# A nanobody against a Kocuria helix-turn-helix regulator

A glutamate in the target's C-terminal tail was the most distinctive residue of this site: in the starting model, a cluster of nanobody serines hydrogen-bonded to it. Beside it lay a helical surface that mixed small hydrophobic side chains with a methionine, a histidine and several charged residues. The target was a helix-turn-helix transcriptional regulator from Kocuria, and the binder was a 126-residue nanobody (VHH). Nothing was measured, and every structure and outcome here came from structure prediction.

Target sequence: MDSPARQPPELNYRAFGVAVGRMRRDRSLTLEGLAAASGVSRQTILNVENNHKTVSLDTAHRLAFALGVPLPELVGHLLEDGT

Starting nanobody: QVQLVESGGGLVQAGGSLRLSCAASGRTFDFYSMGWFRQAPGKEREIVGAISSSGVSTYYADSVRGRVTISRDYAQNTVYLQMNSLKPEDTAVYYCAAVRGGGRLLRRMRTGELYWGQGTQVTVSS

Here is the predicted structure of the unmutated complex.
């Protein structure tokens, strides 16, 4: 009984998507505007903001750059304790 | 750097309610996790609650047992602490605090480099 099944905390894609959406709106960007600035498709951005799906590091990087925020700060939302 | 100003403290009867506000200025509010702490005379400062930079996650100390709610308003750069069912034991100076970054909320409040407001006095009389 010495090997418990340890799991890392699940990543919080809801917190990540909420943060992306808020930052986009705070900068007066439409989904299309952020897509143009980031090179990430409009549909991918919609899925990130609303559907709690996994996000690739490349996608997160592109979004952080387009939003003008440091990548570590943006992806840090993935580590928020869930509610 | 961020600057924090608390308001809304005062004298209130036991069982009453009070809402504290913390207005933030300076750097972008979006990047800060925010917390409320309190310190009664002769006691150590203790966390009351916290809210993540995204606003999705919250933490509340057991001592406030569902009697407080933290919220944030990104348009006003303000964090609120709604306190209900106040007890004389809630009497303290309440401080707003901020720490940069997303991530694990309580850990960041305990170990991060915090920016502090000046404090606002809450006094609960019986």
């Amino acid at each position: 009984m010495d090997s418990p099944a340890r799991q890392p905390p699940e990543l919080n894609y809801r917190a990540f998507g909420v943060a992306v959406g808020r930052m986009r709106r705070d900068r007066s960007l439409t989904l299309e505007g952020l897509a143009a600035a980031s090179g990430v498709s409009r549909q991918t951005i919609l899925n990130v903001e609303n559907n709690h799906k996994t996000v690739s590091l490349d996608t997160a990087h592109r979004l952080a750059f387009a939003l003008g925020v440091p990548l570590p700060e943006l992806v840090g939302h993935l580590l928020e304790d869930g509610t | 750097q961020v600057q924090l100003v608390e308001s809304g403290g005062g004298l209130v009867q036991a069982g009453g309610s009070l809402r504290l506000s913390c207005a933030a200025s300076g750097r972008t509010f979006d990047f800060y996790s925010m917390g409320w702490f309190r310190q009664a005379p002769g006691k150590e400062r203790e966390i009351v609650g916290a809210i993540s930079s995204s606003g999705v996650s919250t933490y509340y100390a057991d001592s406030v047992r569902g009697r407080v709610t933290i919220s944030r308003d990104y348009a006003q750069n303000t964090v609120y602490l709604q306190m209900n069912s106040l007890k004389p034991e809630d009497t303290a100076v309440y401080y707003c605090a901020a720490v940069r970054g997303g991530g694990r909320l309580l850990r960041r409040m305990r170990t991060g480099e915090l920016y502090w407001g000046q404090g606002t006095q809450v006094t609960v009389s019986s």

Residues were numbered sequentially along each chain, without an antibody numbering scheme. The glutamate was the target's E80, held by S52, S54 and S57 of the binder's CDR2. In the same loop, S53 hydrogen-bonded to the target's H77, and V56 lay against its R14, A15 and V18. In CDR1, D30 and F31 touched the target's M23, while the framework's Y74 rested on its R22. In CDR3, R100 formed a salt bridge with the target's E73.

Every swap was made in the binder, and each mutant was compared with the parent, meaning the best design up to that point.

## The CDR2 tip and the CDR3 loop

The first mutant was S54H/G103H. The binder's S54 had touched the target's A15 and hydrogen-bonded to E80 through both side chain and backbone, while G103 had made a backbone hydrogen bond with the target's G76. On evaluation, this binder was predicted to bind more weakly than the parent. It could not be placed on the target with confidence, so there were no new contacts to read. Both swaps put a ring where a small residue had been, and either might have been responsible.

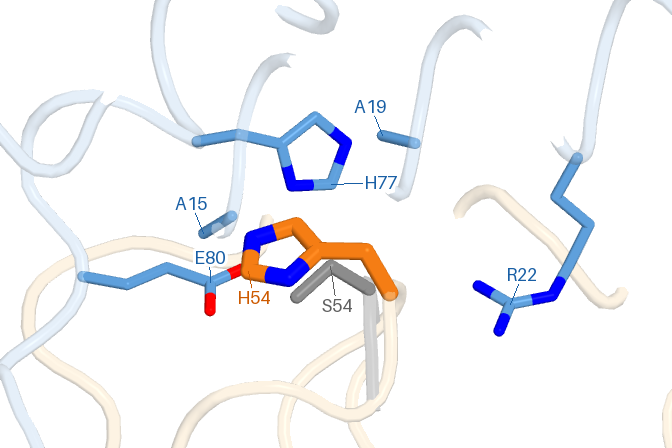
S54H laid onto the parent's pose near the target's A15, A19, R22, H77 and E80, with the old side chain gray, the new one orange and target residues blue. These views use one predicted model apiece and draw its polar contacts as dashes; some don't hold up in repeat predictions, and the text doesn't count them.

R110K changed a CDR3 arginine that had no lasting contact with the target. Scored against the target, this mutant showed essentially no change in predicted affinity. The lysine also stayed out of contact, and keeping the same charge away from the interface probably altered little. The starting design remained the parent.

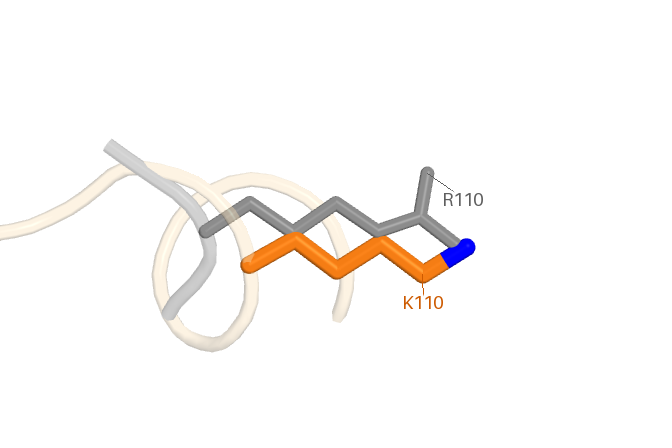
R110K, with no target residue near enough to be drawn.

S54D changed only the serine that had touched the target's A15 and bonded to E80. With this swap, the nanobody was modelled as binding more loosely. No reliable pose emerged, and the swap was dropped. A likely reason was charge, since aspartate would have brought a carboxylate close to that of E80 and into partly hydrophobic surroundings.

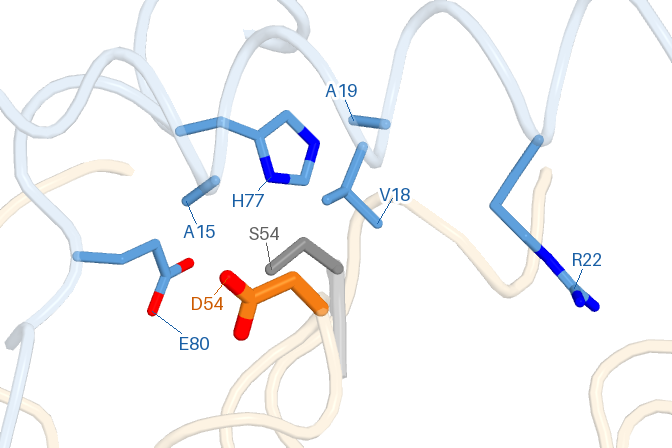
S54D among the target's A15, V18, A19, R22, H77 and E80.

S54F replaced the same serine, and its hydroxyl bond to the target's E80, with an aromatic ring. For this mutant, binding was expected to be stronger than the parent's. F54 lay against the target's V18, A19, R22, M23 and H77. The binder's S57 drew closer around E80 and D81, gaining a backbone hydrogen bond to E80 but losing its bond to the D81 backbone. The binder's S53 also lost its bond to H77, and F31 left the target's V69.

Burying a ring among the helical side chains apparently repaid these losses. A residue that makes good hydrogen bonds can still leave useful hydrophobic surface uncovered. S54F became the parent.

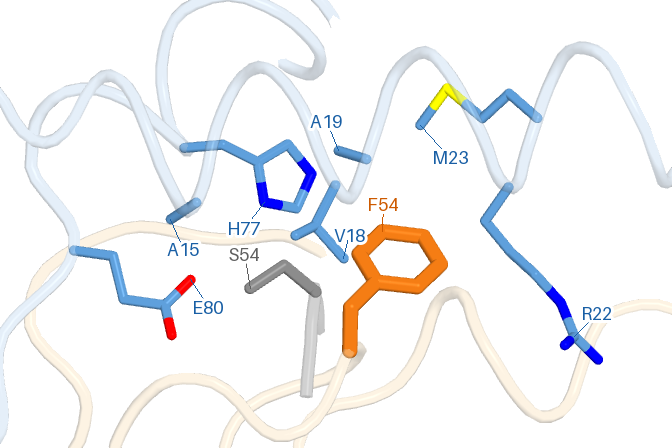
S54F with the target's A15, V18, A19, R22, M23, H77 and E80.

G103L added a branched side chain to the CDR3 glycine whose backbone had bonded to the target's G76 in the starting model. The prediction was a far poorer binder than the parent. Its position on the target became uncertain, and the glycine was kept. Glycine permits close backbone approaches and unusual backbone angles, and leucine may have prevented either.

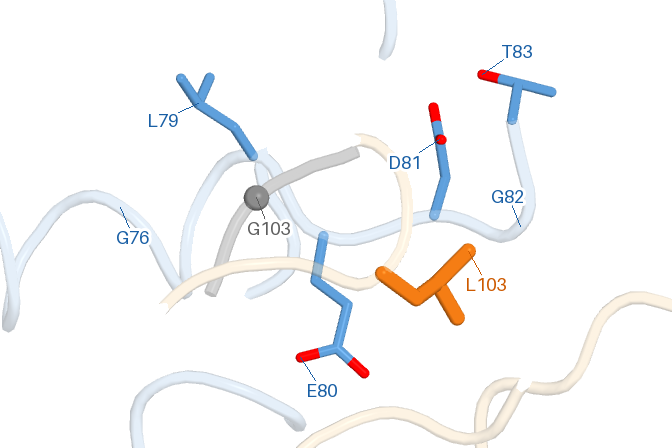
G103L laid onto the parent's pose beside the target's G76, L79, E80 and D81.

## CDR1 and CDR2 against the helices

In the parent, the binder's D30 lay against the target's R22 and formed a salt bridge with it, but also sat near the like-charged D26. The binder's S53 only grazed the target's H77. When D30F/S53Q was introduced, the predicted complex was tighter. F30 spread across R22, M23 and D26, while Q53 rested against H77 and hydrogen-bonded to it. Elsewhere, the binder's R104 reached the target's L79, F31 left M23, and S52 and S57 gave up some of their contact with E80.

Phenylalanine plausibly removed a repulsion while covering exposed side chains, and glutamine had the reach that serine lacked. This mutant could not apportion the credit, and both swaps entered the new parent.

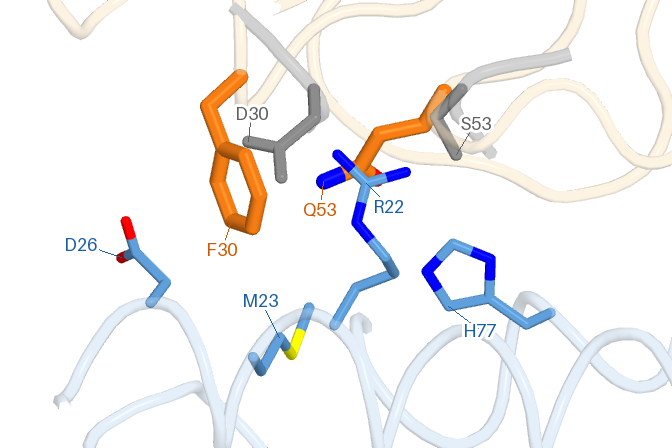
D30F/S53Q with the target's R22, M23, D26 and H77.

F54N/S57L changed the ring that by then touched the target's A19, R22, M23 and H77, along with a serine that bonded to E80. This binder was computed to bind far more weakly than the parent. It had no dependable pose and was set aside. Asparagine offered little hydrophobic surface and leucine had no hydroxyl for E80, so either change could have mattered.

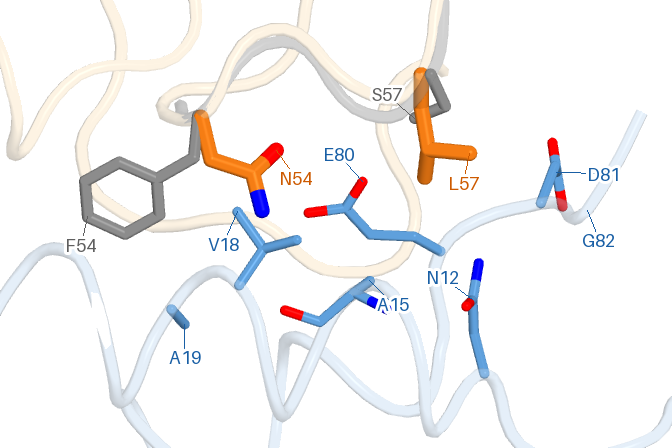
F54N/S57L laid onto the parent's pose near the target's A15, V18, A19, E80 and D81.

F54W enlarged the ring sitting among the target's A19, R22, M23 and H77. This mutant showed a large loss in predicted affinity. The model no longer settled on a pose, and F54 stayed. Aromatic character alone was evidently insufficient, perhaps because the indole was too large for the space.

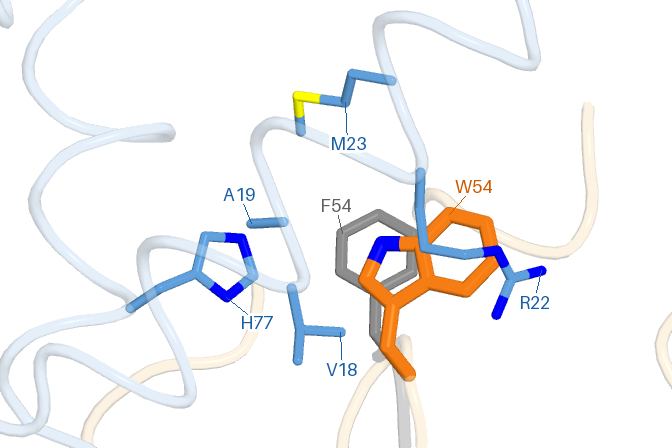
F54W laid onto the parent's pose among the target's V18, A19, R22, M23 and H77.

## CDR3, CDR2 and the target's tail

R107E/M109F changed two CDR3 residues, neither of which touched the target consistently. With this pair, the nanobody was predicted to bind more tightly. Neither new side chain made a stable contact either, but the binder's R104 moved from the target's L79 into a salt bridge with D81. The swaps may have reshaped the loop, although the contacts did not explain how, or which swap mattered. Both were carried into the new parent.

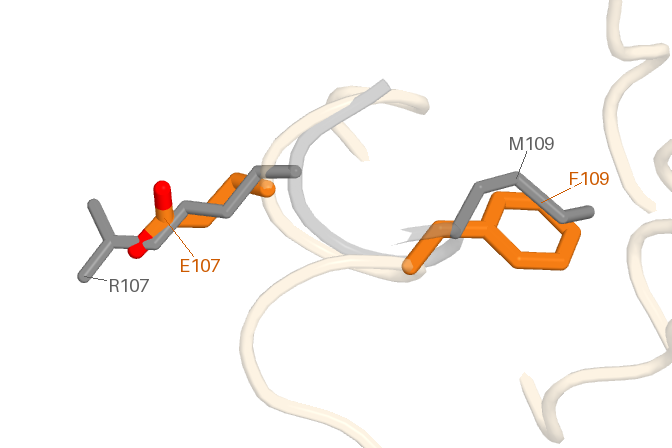
R107E/M109F, with no target residue close enough to appear.

F54S/R104N restored the original serine in place of the ring against the target's A19, R22, M23 and H77, and replaced the arginine paired with D81. Here the expected binding was far weaker than the parent's. No convincing pose was found, and the pair was discarded. Serine had supported a pose in the starting design, so the result might have reflected the changed surroundings, the missing salt bridge, or both.

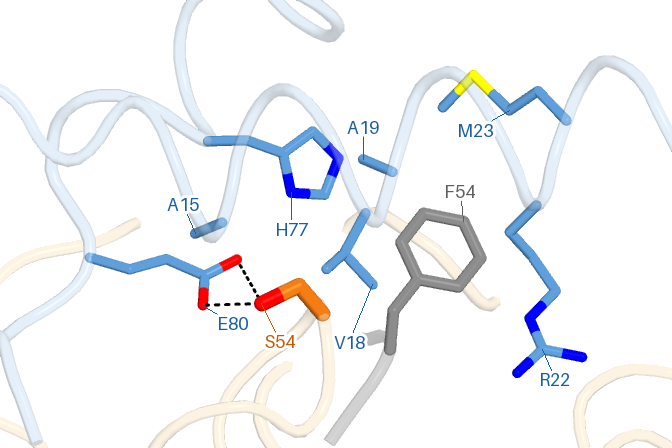
F54S near the target's A15, V18, A19, R22, M23, H77 and E80.

V56A/R104I shortened the valine resting on the target's A15 and V18, and made the partner of D81 hydrophobic. This was likely, by prediction, a much poorer binder than the parent. Its placement was unreliable, and neither swap was kept. Alanine would have covered less of the helix, and isoleucine could not pair with a carboxylate. Because R104 was never changed alone, its own importance remained uncertain.

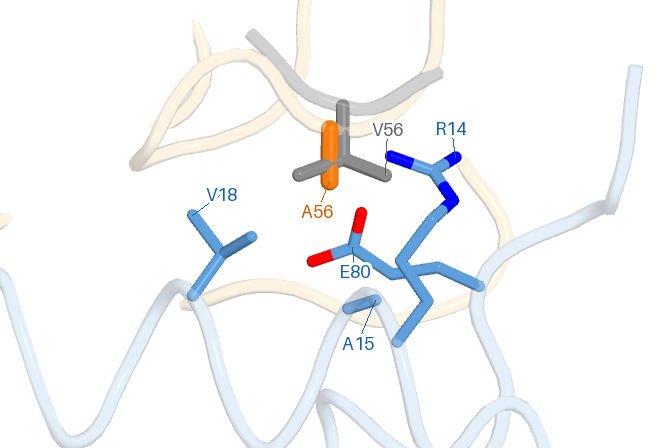
V56A beside the target's R14, A15, V18 and E80.

G103D altered a glycine that now only brushed the target's G76, H77, L79 and E80. When it was introduced, the modelled complex was far weaker. No pose could be trusted, and the parent was unchanged. Repulsion from E80 may have contributed, but neutral leucine had also fared badly here. Limited room or a need for glycine's flexibility fitted both results, and the earlier histidine mutant too.

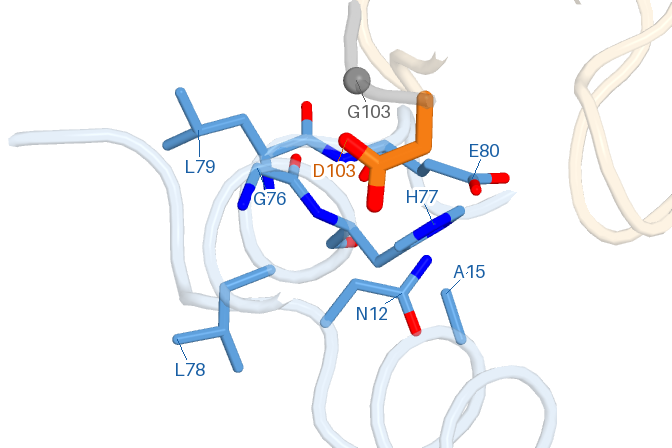
G103D laid onto the parent's pose near the target's G76, H77, L79 and E80.

## The surface around R22 and M23

F30Q put a polar amide in place of the ring lying across the target's R22, M23 and D26. This binder was predicted to bind more weakly than the parent. Q30 held no consistent contact, and the binder's Y74 lost its contact with R22. Glutamine, like phenylalanine, carried no charge to repel D26, so the ring itself appeared to contribute. F30 was retained.

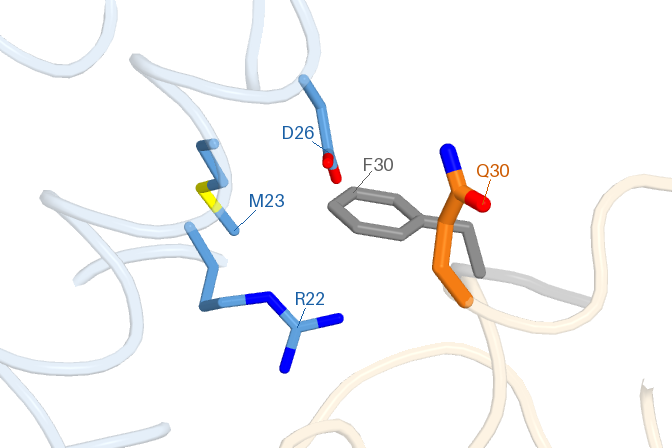
F30Q with the target's R22, M23 and D26.

F54L exchanged the ring against the target's A19, R22, M23 and H77 for an aliphatic side chain. The computed result was a large loss in affinity. The mutant had no well-defined pose and was not kept. Taken with F54W, this suggested that the site selected for phenylalanine's size and flat shape as well as its hydrophobicity.

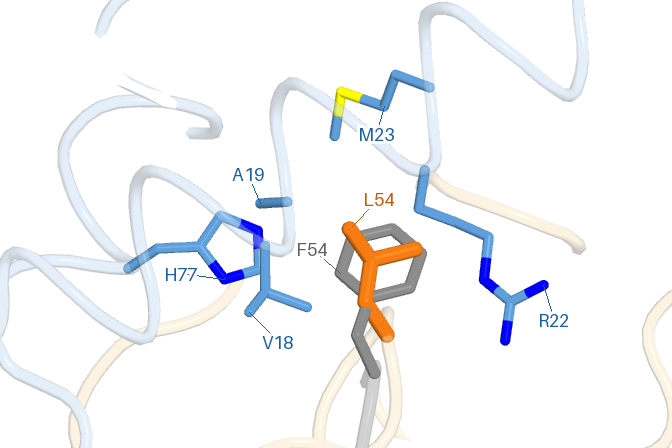
F54L among the target's V18, A19, R22, M23 and H77.

F30L/F54L replaced both rings, which shared the target's R22 and M23, with F30 also reaching D26 and F54 reaching A19 and H77. This nanobody was modelled as binding far more loosely. It could not be positioned reliably, and the parent stood. F54L alone had already produced a large predicted loss, so little could be learned about leucine at position 30.

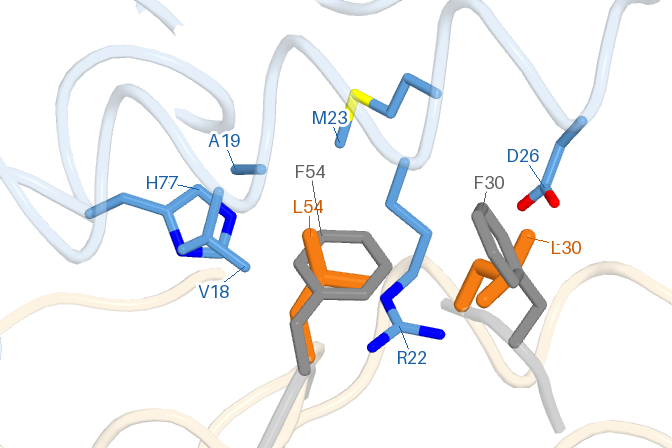
F30L/F54L with the target's V18, A19, R22, M23, D26 and H77.

S52A/F54M removed a hydroxyl bonded to the target's E80 and put a flexible chain in place of the ring among A19, R22, M23 and H77. Binding was expected to be far weaker than the parent's. The pose was again uncertain, and the mutant was dropped. Methionine may have filled the space poorly, as leucine seemed to, but the missing hydroxyl could also have contributed.

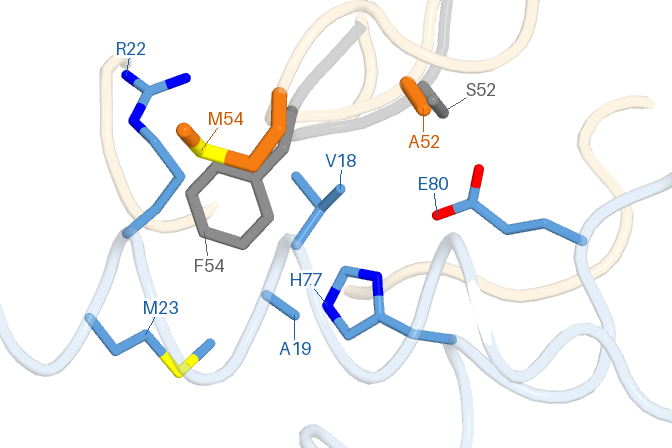
S52A/F54M laid onto the parent's pose near the target's V18, A19, R22, M23, H77 and E80.

## The whole interface

The best design carried D30F/S53Q/S54F/R107E/M109F. It was predicted to bind far better than the starting nanobody, although its interface was modelled with only moderate confidence.

Final nanobody: QVQLVESGGGLVQAGGSLRLSCAASGRTFFFYSMGWFRQAPGKEREIVGAISQFGVSTYYADSVRGRVTISRDYAQNTVYLQMNSLKPEDTAVYYCAAVRGGGRLLERFRTGELYWGQGTQVTVSS

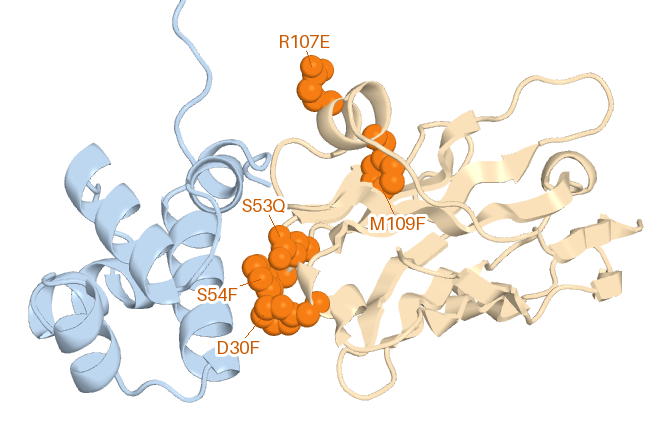
The final complex, with the target pale blue, the binder pale orange and side chains that differ from the start shown as orange spheres.

## What the target wanted from a binder

The predictions favored phenylalanine at binder position 54, against the target's A19, R22, M23 and H77, and another at position 30, across R22, M23 and D26. These had the most direct support from single swaps. Around them, V56 covered the target's A15 and V18, Y74 leaned on R22, and Q53 reached H77 with a polar side chain.

The target's acidic residues were met by hydroxyls and positive charges: the binder's S52 and S57 at E80, R100 at E73 and R104 at D81. None of these binder residues was changed alone, so their individual worth remained an inference. E107 and F109 were favored as a pair, without touching the target.

The predictions disfavored larger, aliphatic or acidic side chains at binder position 54, glutamine in place of the ring at position 30, and every replacement tried for G103.